The starting design was an 80-residue minibinder modelled against UTP pyrophosphatase. Structures and outcomes alike were computed here, so experiments might show different effects on binding.

Target sequence: MELKYLQAYPIELQNQVRSLITSQRLGAYLANRYGEKHAIQSDKALYQYVSRLKQANLRSAPQIDKVLFDNRLDLTHRALGLHTAVSRVQGGKLKSKKEIRIASLFKEAAPEFLEMIVVHELAHLKEHDHNKAFYKLCCYMLPDYHQREFDLRIYLTGKDLGQV

Starting binder sequence: MSEEEFERKVERIARYVGFRSEEEYERFREYLREVVGEPGSTFNQFFDPDPEEYREELEETGGYRELERGFRNLREFLER

Predicted starting complex, target first:
Amino acid sequence: MELKYLQAYPIELQNQVRSLITSQRLGAYLANRYGEKHAIQSDKALYQYVSRLKQANLRSAPQIDKVLFDNRLDLTHRALGLHTAVSRVQGGKLKSKKEIRIASLFKEAAPEFLEMIVVHELAHLKEHDHNKAFYKLCCYMLPDYHQREFDLRIYLTGKDLGQV
Amino acid sequence: MSEEEFERKVERIARYVGFRSEEEYERFREYLREVVGEPGSTFNQFFDPDPEEYREELEETGGYRELERGFRNLREFLER
């Protein structure tokens, strides 16, 4: 089977995930490592959470104008976070607004996955593309960023297959 | 971003997502237009539509050392 979320990883890791799938142990693997829940269940709580992480890690980055959970991101599973720089004309002046949208599935996901996706979107305040500098910033903010991204991709695979 | 750039990004996303129906794809496309809005706006999303580029970044940022831990974690779990 093709593992669409895992194509960038070594084949040996993909084969281990295939073993989790075929043995029906993918959900147990995630529950063993990511068994906790979080209390960030509203846009207000999310904004406060994102602001704390920004202040702690990226004080010099531009202010964020809007943060919300968005159910419509859930439709794709692949657009889990969305960072926009939206231009508006207000009083005859062009004004840029920074918005972060997080897929609503993260309300039920482990807190480690929520933290990872928020770090990802915060890094876009300084790095537009997914380049070397972007991932270095992610790892600066979250030293185990790559491990969490890998496990999130396992989680998404499980959701697509009905195993989580 | 230009209209051409928007359409290119949406098309790349669709290739990776594998929408269940054309209706689902059109809803996603309409959503992105609504959120991105006017000229001069941009968006970024989580996923990486080119696995080869992501693979290169994993190597350069030390991500492969994190993946070694991933190997051990999975192997240990599978051996139980």

The binder's short strand paired with the target backbone at His83 and Ala85, and the loop after it placed Phe46 among target Leu80, Met116, Ile117 and His120. The binder's first two helices flanked the target's 70–82 region, its third lay against Tyr135 and His146, and its fourth covered Leu13, Leu20 and Phe150. Each round made swaps in the best design so far and was judged against it.

## Round 1: Position 34

Glu34His was predicted to impair binding and was dropped. The glutamate, in the second helix, had formed a salt bridge with target Arg72, whereas histidine found no steady partner. Losing the negative charge probably explained the result.

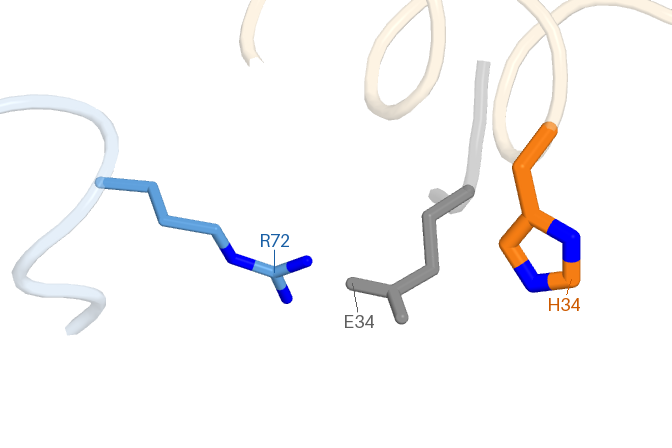
Glu34His beside target Arg72, with the old side chain in gray, the new one in orange and target residues in blue. Only one of the repeated predictions is pictured each time, with dashes for its possible hydrogen bonds; only those that persist from model to model count as bonds in the text.

## Round 2: Position 17

Val17Ile ranked about the same and was not kept. Both residues, in the first helix, touched target Arg78 and hydrogen-bonded to Lys4 through their backbone, so the extra carbon apparently added little.

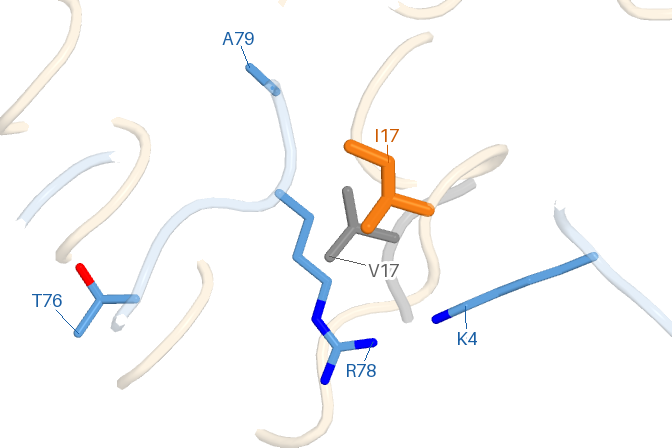
Val17Ile with target Lys4, Thr76, Arg78 and Ala79.

## Round 3: Positions 44, 45 and 57

Asn44Thr, Gln45Ser and Glu57Phe together came out ahead in the prediction and were carried forward. Thr44 preserved the strand pairing with target His83. Ser45 only grazed the target, giving up glutamine's contact with Ala79 and a backbone hydrogen bond to His130. In the third helix, Phe57 lost a hydrogen bond to target Lys132 but lay against His130, Asn131 and Tyr135. This round could not apportion the credit.

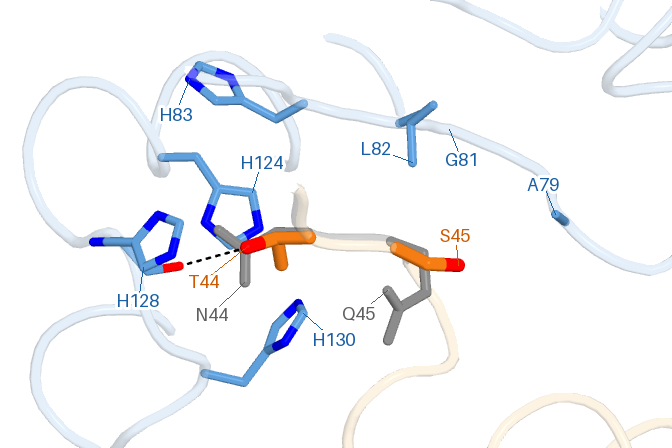
Asn44Thr and Gln45Ser near target Ala79, His83, His128 and His130.

## Round 4: Positions 24, 49 and 67

Glu24Gln, Pro49Ile and Leu67Ala scored below the best design so far and were discarded. The pose shifted: Gln24 met target Leu82 instead of Thr76, while Ile49 remained beside His130. Ala67 touched His146 but lacked leucine's reach to target Tyr9, Gln147 and Phe150. Uncovering this largely aromatic patch was one plausible cost.

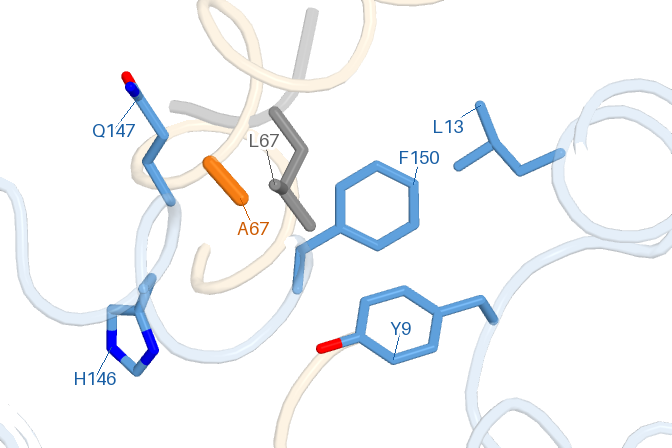
Leu67Ala with target Tyr9, Leu13, His146 and Phe150.

## Round 5: Position 51

Pro51Ser made no appreciable difference to the prediction, and proline stayed. Serine, in the third helix, traded contact with target Gln7 for contact with Asn131 and a backbone hydrogen bond to His130. Losses elsewhere may have offset these additions.

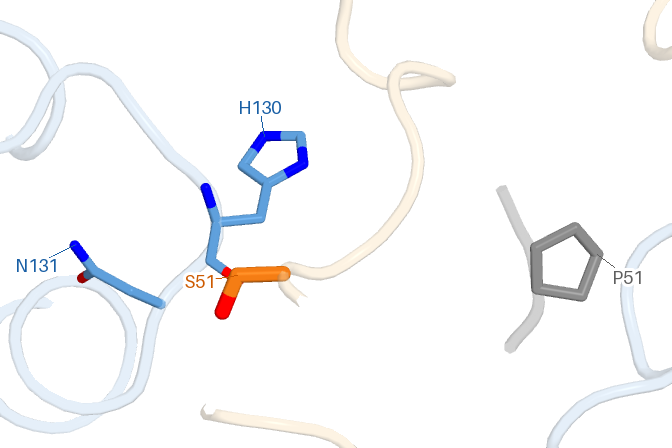
Pro51Ser near target His130 and Asn131, with the old binder laid onto the new pose.

## Round 6: Positions 41, 74 and 75

Ser41Tyr, Leu74Ala and Arg75Gln brought a predicted loss and were set aside. Tyr41 touched target Val86 and replaced a hydrogen bond to Ser87 with one to Arg88. Leu74 had nestled among target Gln16, Leu20, Tyr29 and Phe150, but alanine reached only Tyr29. Position 75 was peripheral either way. Reduced hydrophobic burial at 74 was a likely, though unisolated, cause.

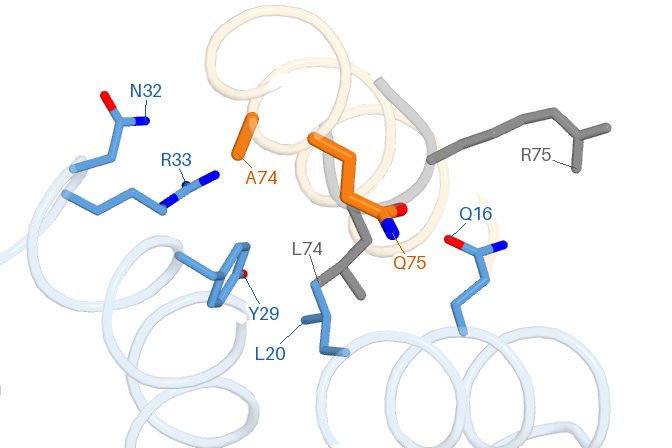
Leu74Ala and Arg75Gln near target Gln16, Leu20 and Tyr29, with the old binder laid onto the new pose.

## Round 7: Positions 17, 44 and 57

Val17Ile, Thr44Asn and Phe57Glu scored level with the best design so far and were not adopted. Positions 17 and 44 kept their partners, while Glu57 exchanged contact with target His130 for a hydrogen bond to the Lys132 backbone. Of the round 3 swaps only Ser45 remained, and Ile17 had been neutral alone, which suggested that serine accounted for much of the earlier gain.

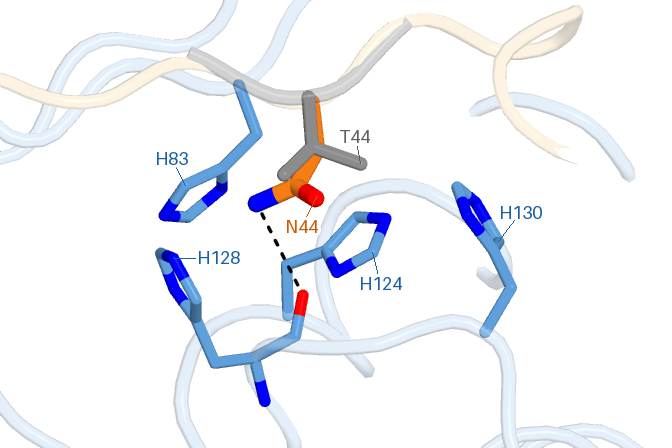
Thr44Asn with target His83, His124, His128 and His130.

## Round 8: Position 49

Pro49Val was predicted to improve binding and was retained. Valine touched target His130 just as proline had, but nearby Ser45 gained hydrogen bonds to the target backbone at Ala79 and Gly81, and Phe47 reached target Leu156. Removing proline's ring may have freed the loop to settle more closely.

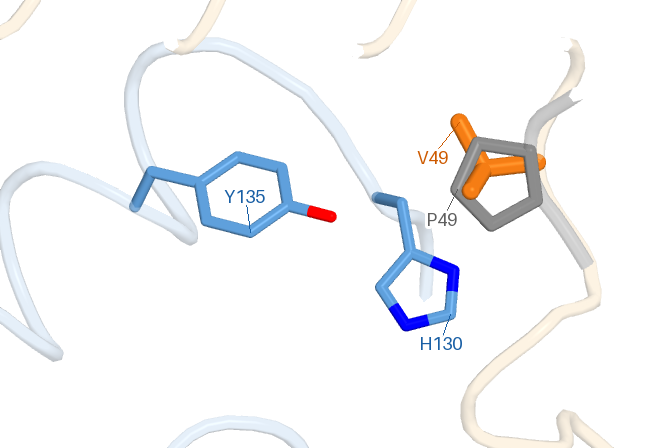
Pro49Val beside target His130 and Tyr135.

## Round 9: Positions 35, 48 and 67

Val35Ile, Asp48Gln and Leu67His ranked far worse and were dropped. Ile35 added contacts with target Leu82 and Thr84, but Gln48 lost a backbone hydrogen bond to His130. His67 still met target Tyr9 and Leu13, though no longer Gln147 or Phe150. A polar ring may have suited this patch poorly, or the disturbed loop may have been responsible.

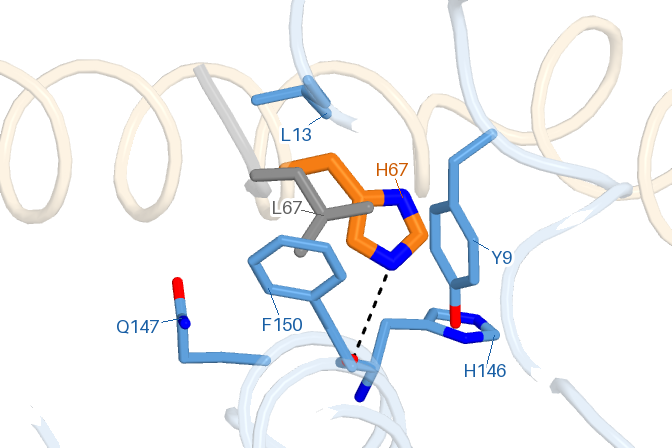
Leu67His with target Tyr9, Leu13, Gln147 and Phe150.

## Round 10: Position 47

Phe47Leu came out behind in the prediction, so phenylalanine stayed. From the loop, its ring had spanned target Tyr5, Arg78, Leu80 and Leu156, whereas leucine reached only Tyr5 and Leu80. The site seemed to need a broad, flat side chain as well as a hydrophobic one.

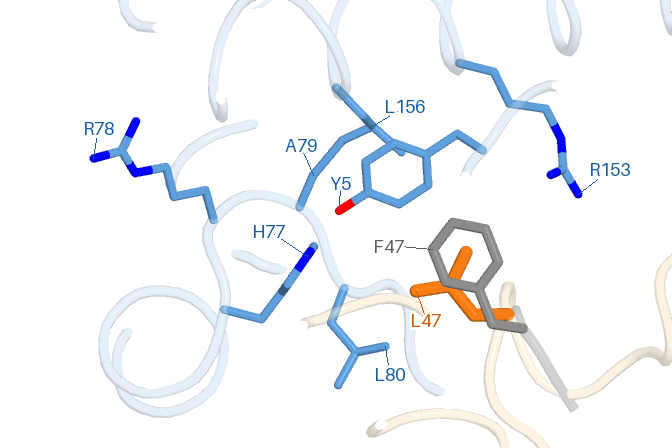
Phe47Leu among target Tyr5, Arg78, Leu80 and Leu156.

## Round 11: Position 71

Phe71Tyr left predicted binding essentially unchanged and was not kept. The ring, in the fourth helix, still lay against target Leu13 and Gln16 and now also met Glu12, but its hydroxyl made no hydrogen bond to the target.

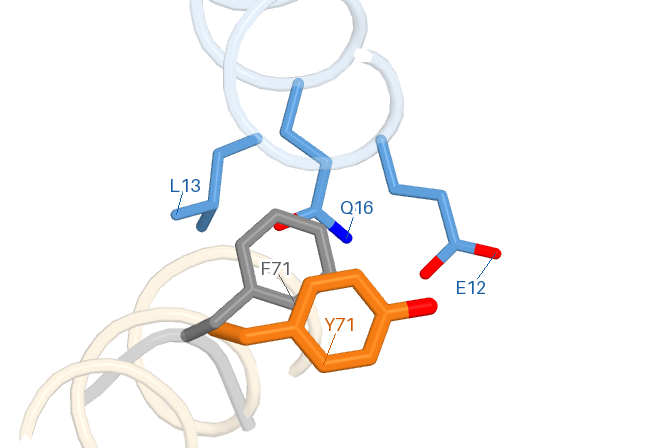
Phe71Tyr with target Glu12, Leu13 and Gln16.

## Round 12: Positions 28, 43 and 55

Phe28Val, Phe43Glu and Arg55Tyr scored far below the best design so far and were discarded. The binder could not be placed reliably, leaving the new contacts unknown. Previously, Phe28 had covered target His77 and Ala79, Phe43 had covered Leu82 and Thr84, and Arg55 had touched Ala8. Shrinking one phenylalanine and replacing the other with a charge may have undermined the interface or the binder's fold.

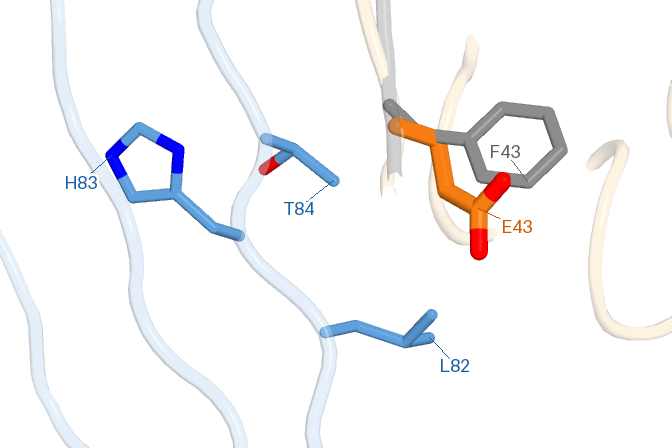
Phe43Glu near target Leu82, His83 and Thr84.

## Round 13: Position 71

With Phe71Leu the ranking hardly moved, and phenylalanine remained. Leucine kept target Leu13 and exchanged Gln16 for Glu12, while binder Arg75 took up the Gln16 contact. An aromatic ring appeared dispensable here.

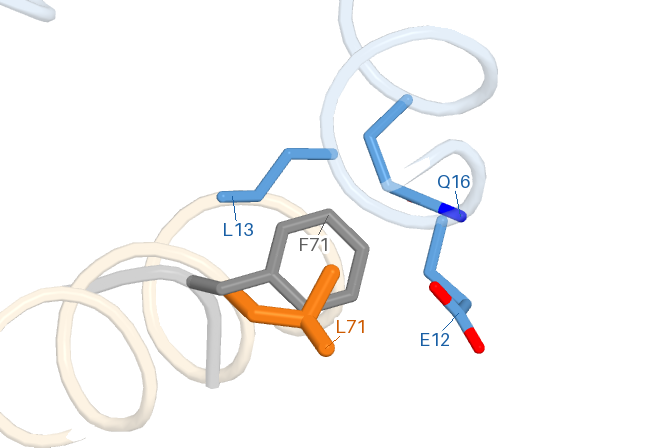
Phe71Leu with target Glu12, Leu13 and Gln16.

## Round 14: Positions 19, 27 and 32

Phe19Trp, Arg27Trp and Leu32Ile produced neither a predicted gain nor a loss and were not adopted. Trp19 kept target His77 but lost Thr76, Trp27 reached Arg72, and Ile32 preserved the contact with Leu82. The added bulk brought no evident net benefit.

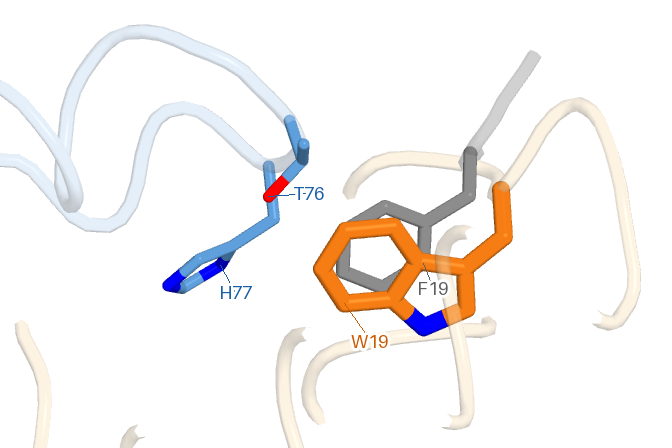
Phe19Trp beside target Thr76 and His77.

## Round 15: Positions 16, 47 and 58

Tyr16Ser, Phe47Ile and Leu58Trp gave a large predicted loss and were set aside. Ser16 lost tyrosine's contact with target Tyr5 and its hydrogen bond to Arg153. Ile47 touched only target Tyr5, and Trp58 kept His146 but lost Tyr9. The retreat at 47 echoed round 10, though any of the swaps could have contributed.

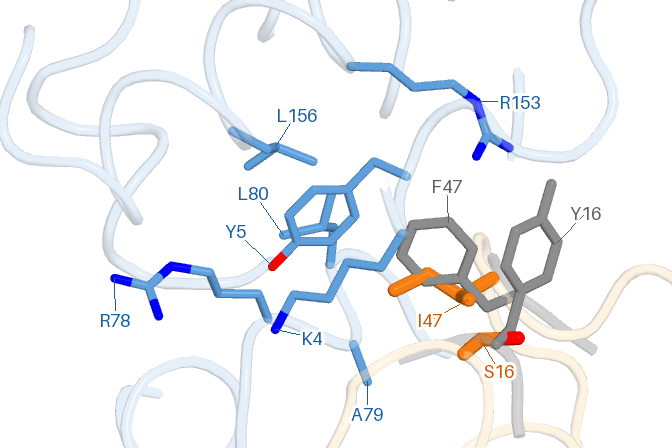
Phe47Ile and Tyr16Ser near target Tyr5, Arg78, Leu80 and Arg153.

## Round 16: Position 47

Phe47Ala ranked worse and was dropped. Alanine made no lasting target contact, and binder Ser45 lost its hydrogen bonds to target Ala79 and Gly81. The phenyl ring therefore seemed both to fill its site and to steady the neighbouring strand.

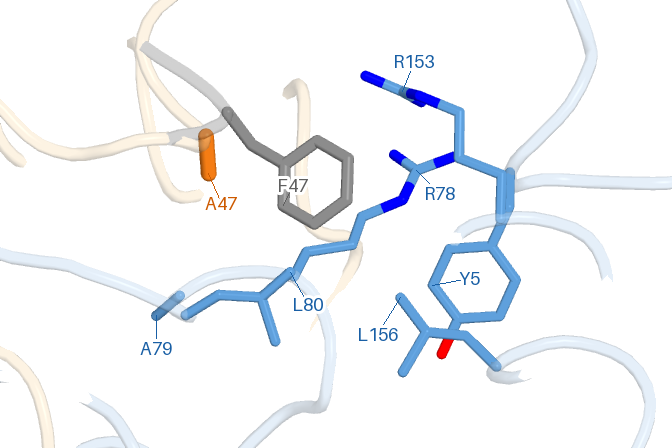
Phe47Ala among target Tyr5, Arg78, Leu80 and Leu156.

## The final design and the target's preferences

The best design overall came from round 8 and carried Asn44Thr, Gln45Ser, Pro49Val and Glu57Phe. It ranked far better than the start, with a confidently predicted interface.

Final binder sequence: MSEEEFERKVERIARYVGFRSEEEYERFREYLREVVGEPGSTFTSFFDVDPEEYREFLEETGGYRELERGFRNLREFLER

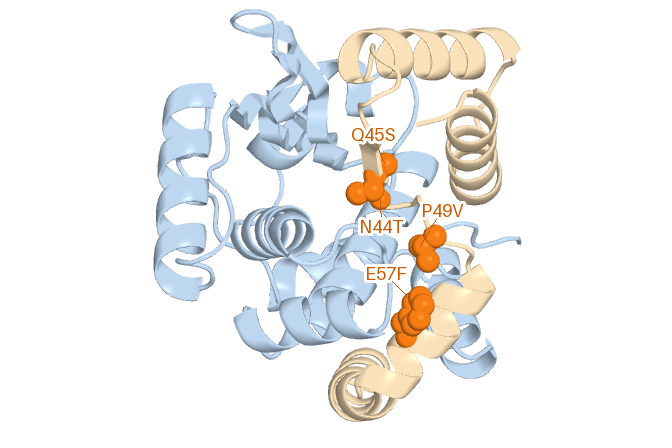
The final complex, with the target in pale blue, the binder in pale orange and side chains that differ from the start as orange spheres.

The predictions favored a binder strand paired with target His83 and Ala85, followed by a closely fitting loop. That loop did best with valine in place of proline at 49, phenylalanine at 47, and probably a small hydrogen-bonding serine at 45. Binder Phe46 occupied a largely hydrophobic site and Tyr54 hydrogen-bonded to target Tyr9 and Glu149, but neither was varied. An acidic residue was preferred at 34, opposite target Arg72.

Combined swaps gave less certain support for leucines at binder positions 67 and 74 against the target's helices, phenylalanines at 28 and 43, and tyrosine at 16. Positions 17, 51 and 71 tolerated the alternatives tried. The changes to avoid, on these predictions, were removing the ring at 47, losing the charge at 34, and probably putting small or polar side chains where the binder covered the target's hydrophobic patches.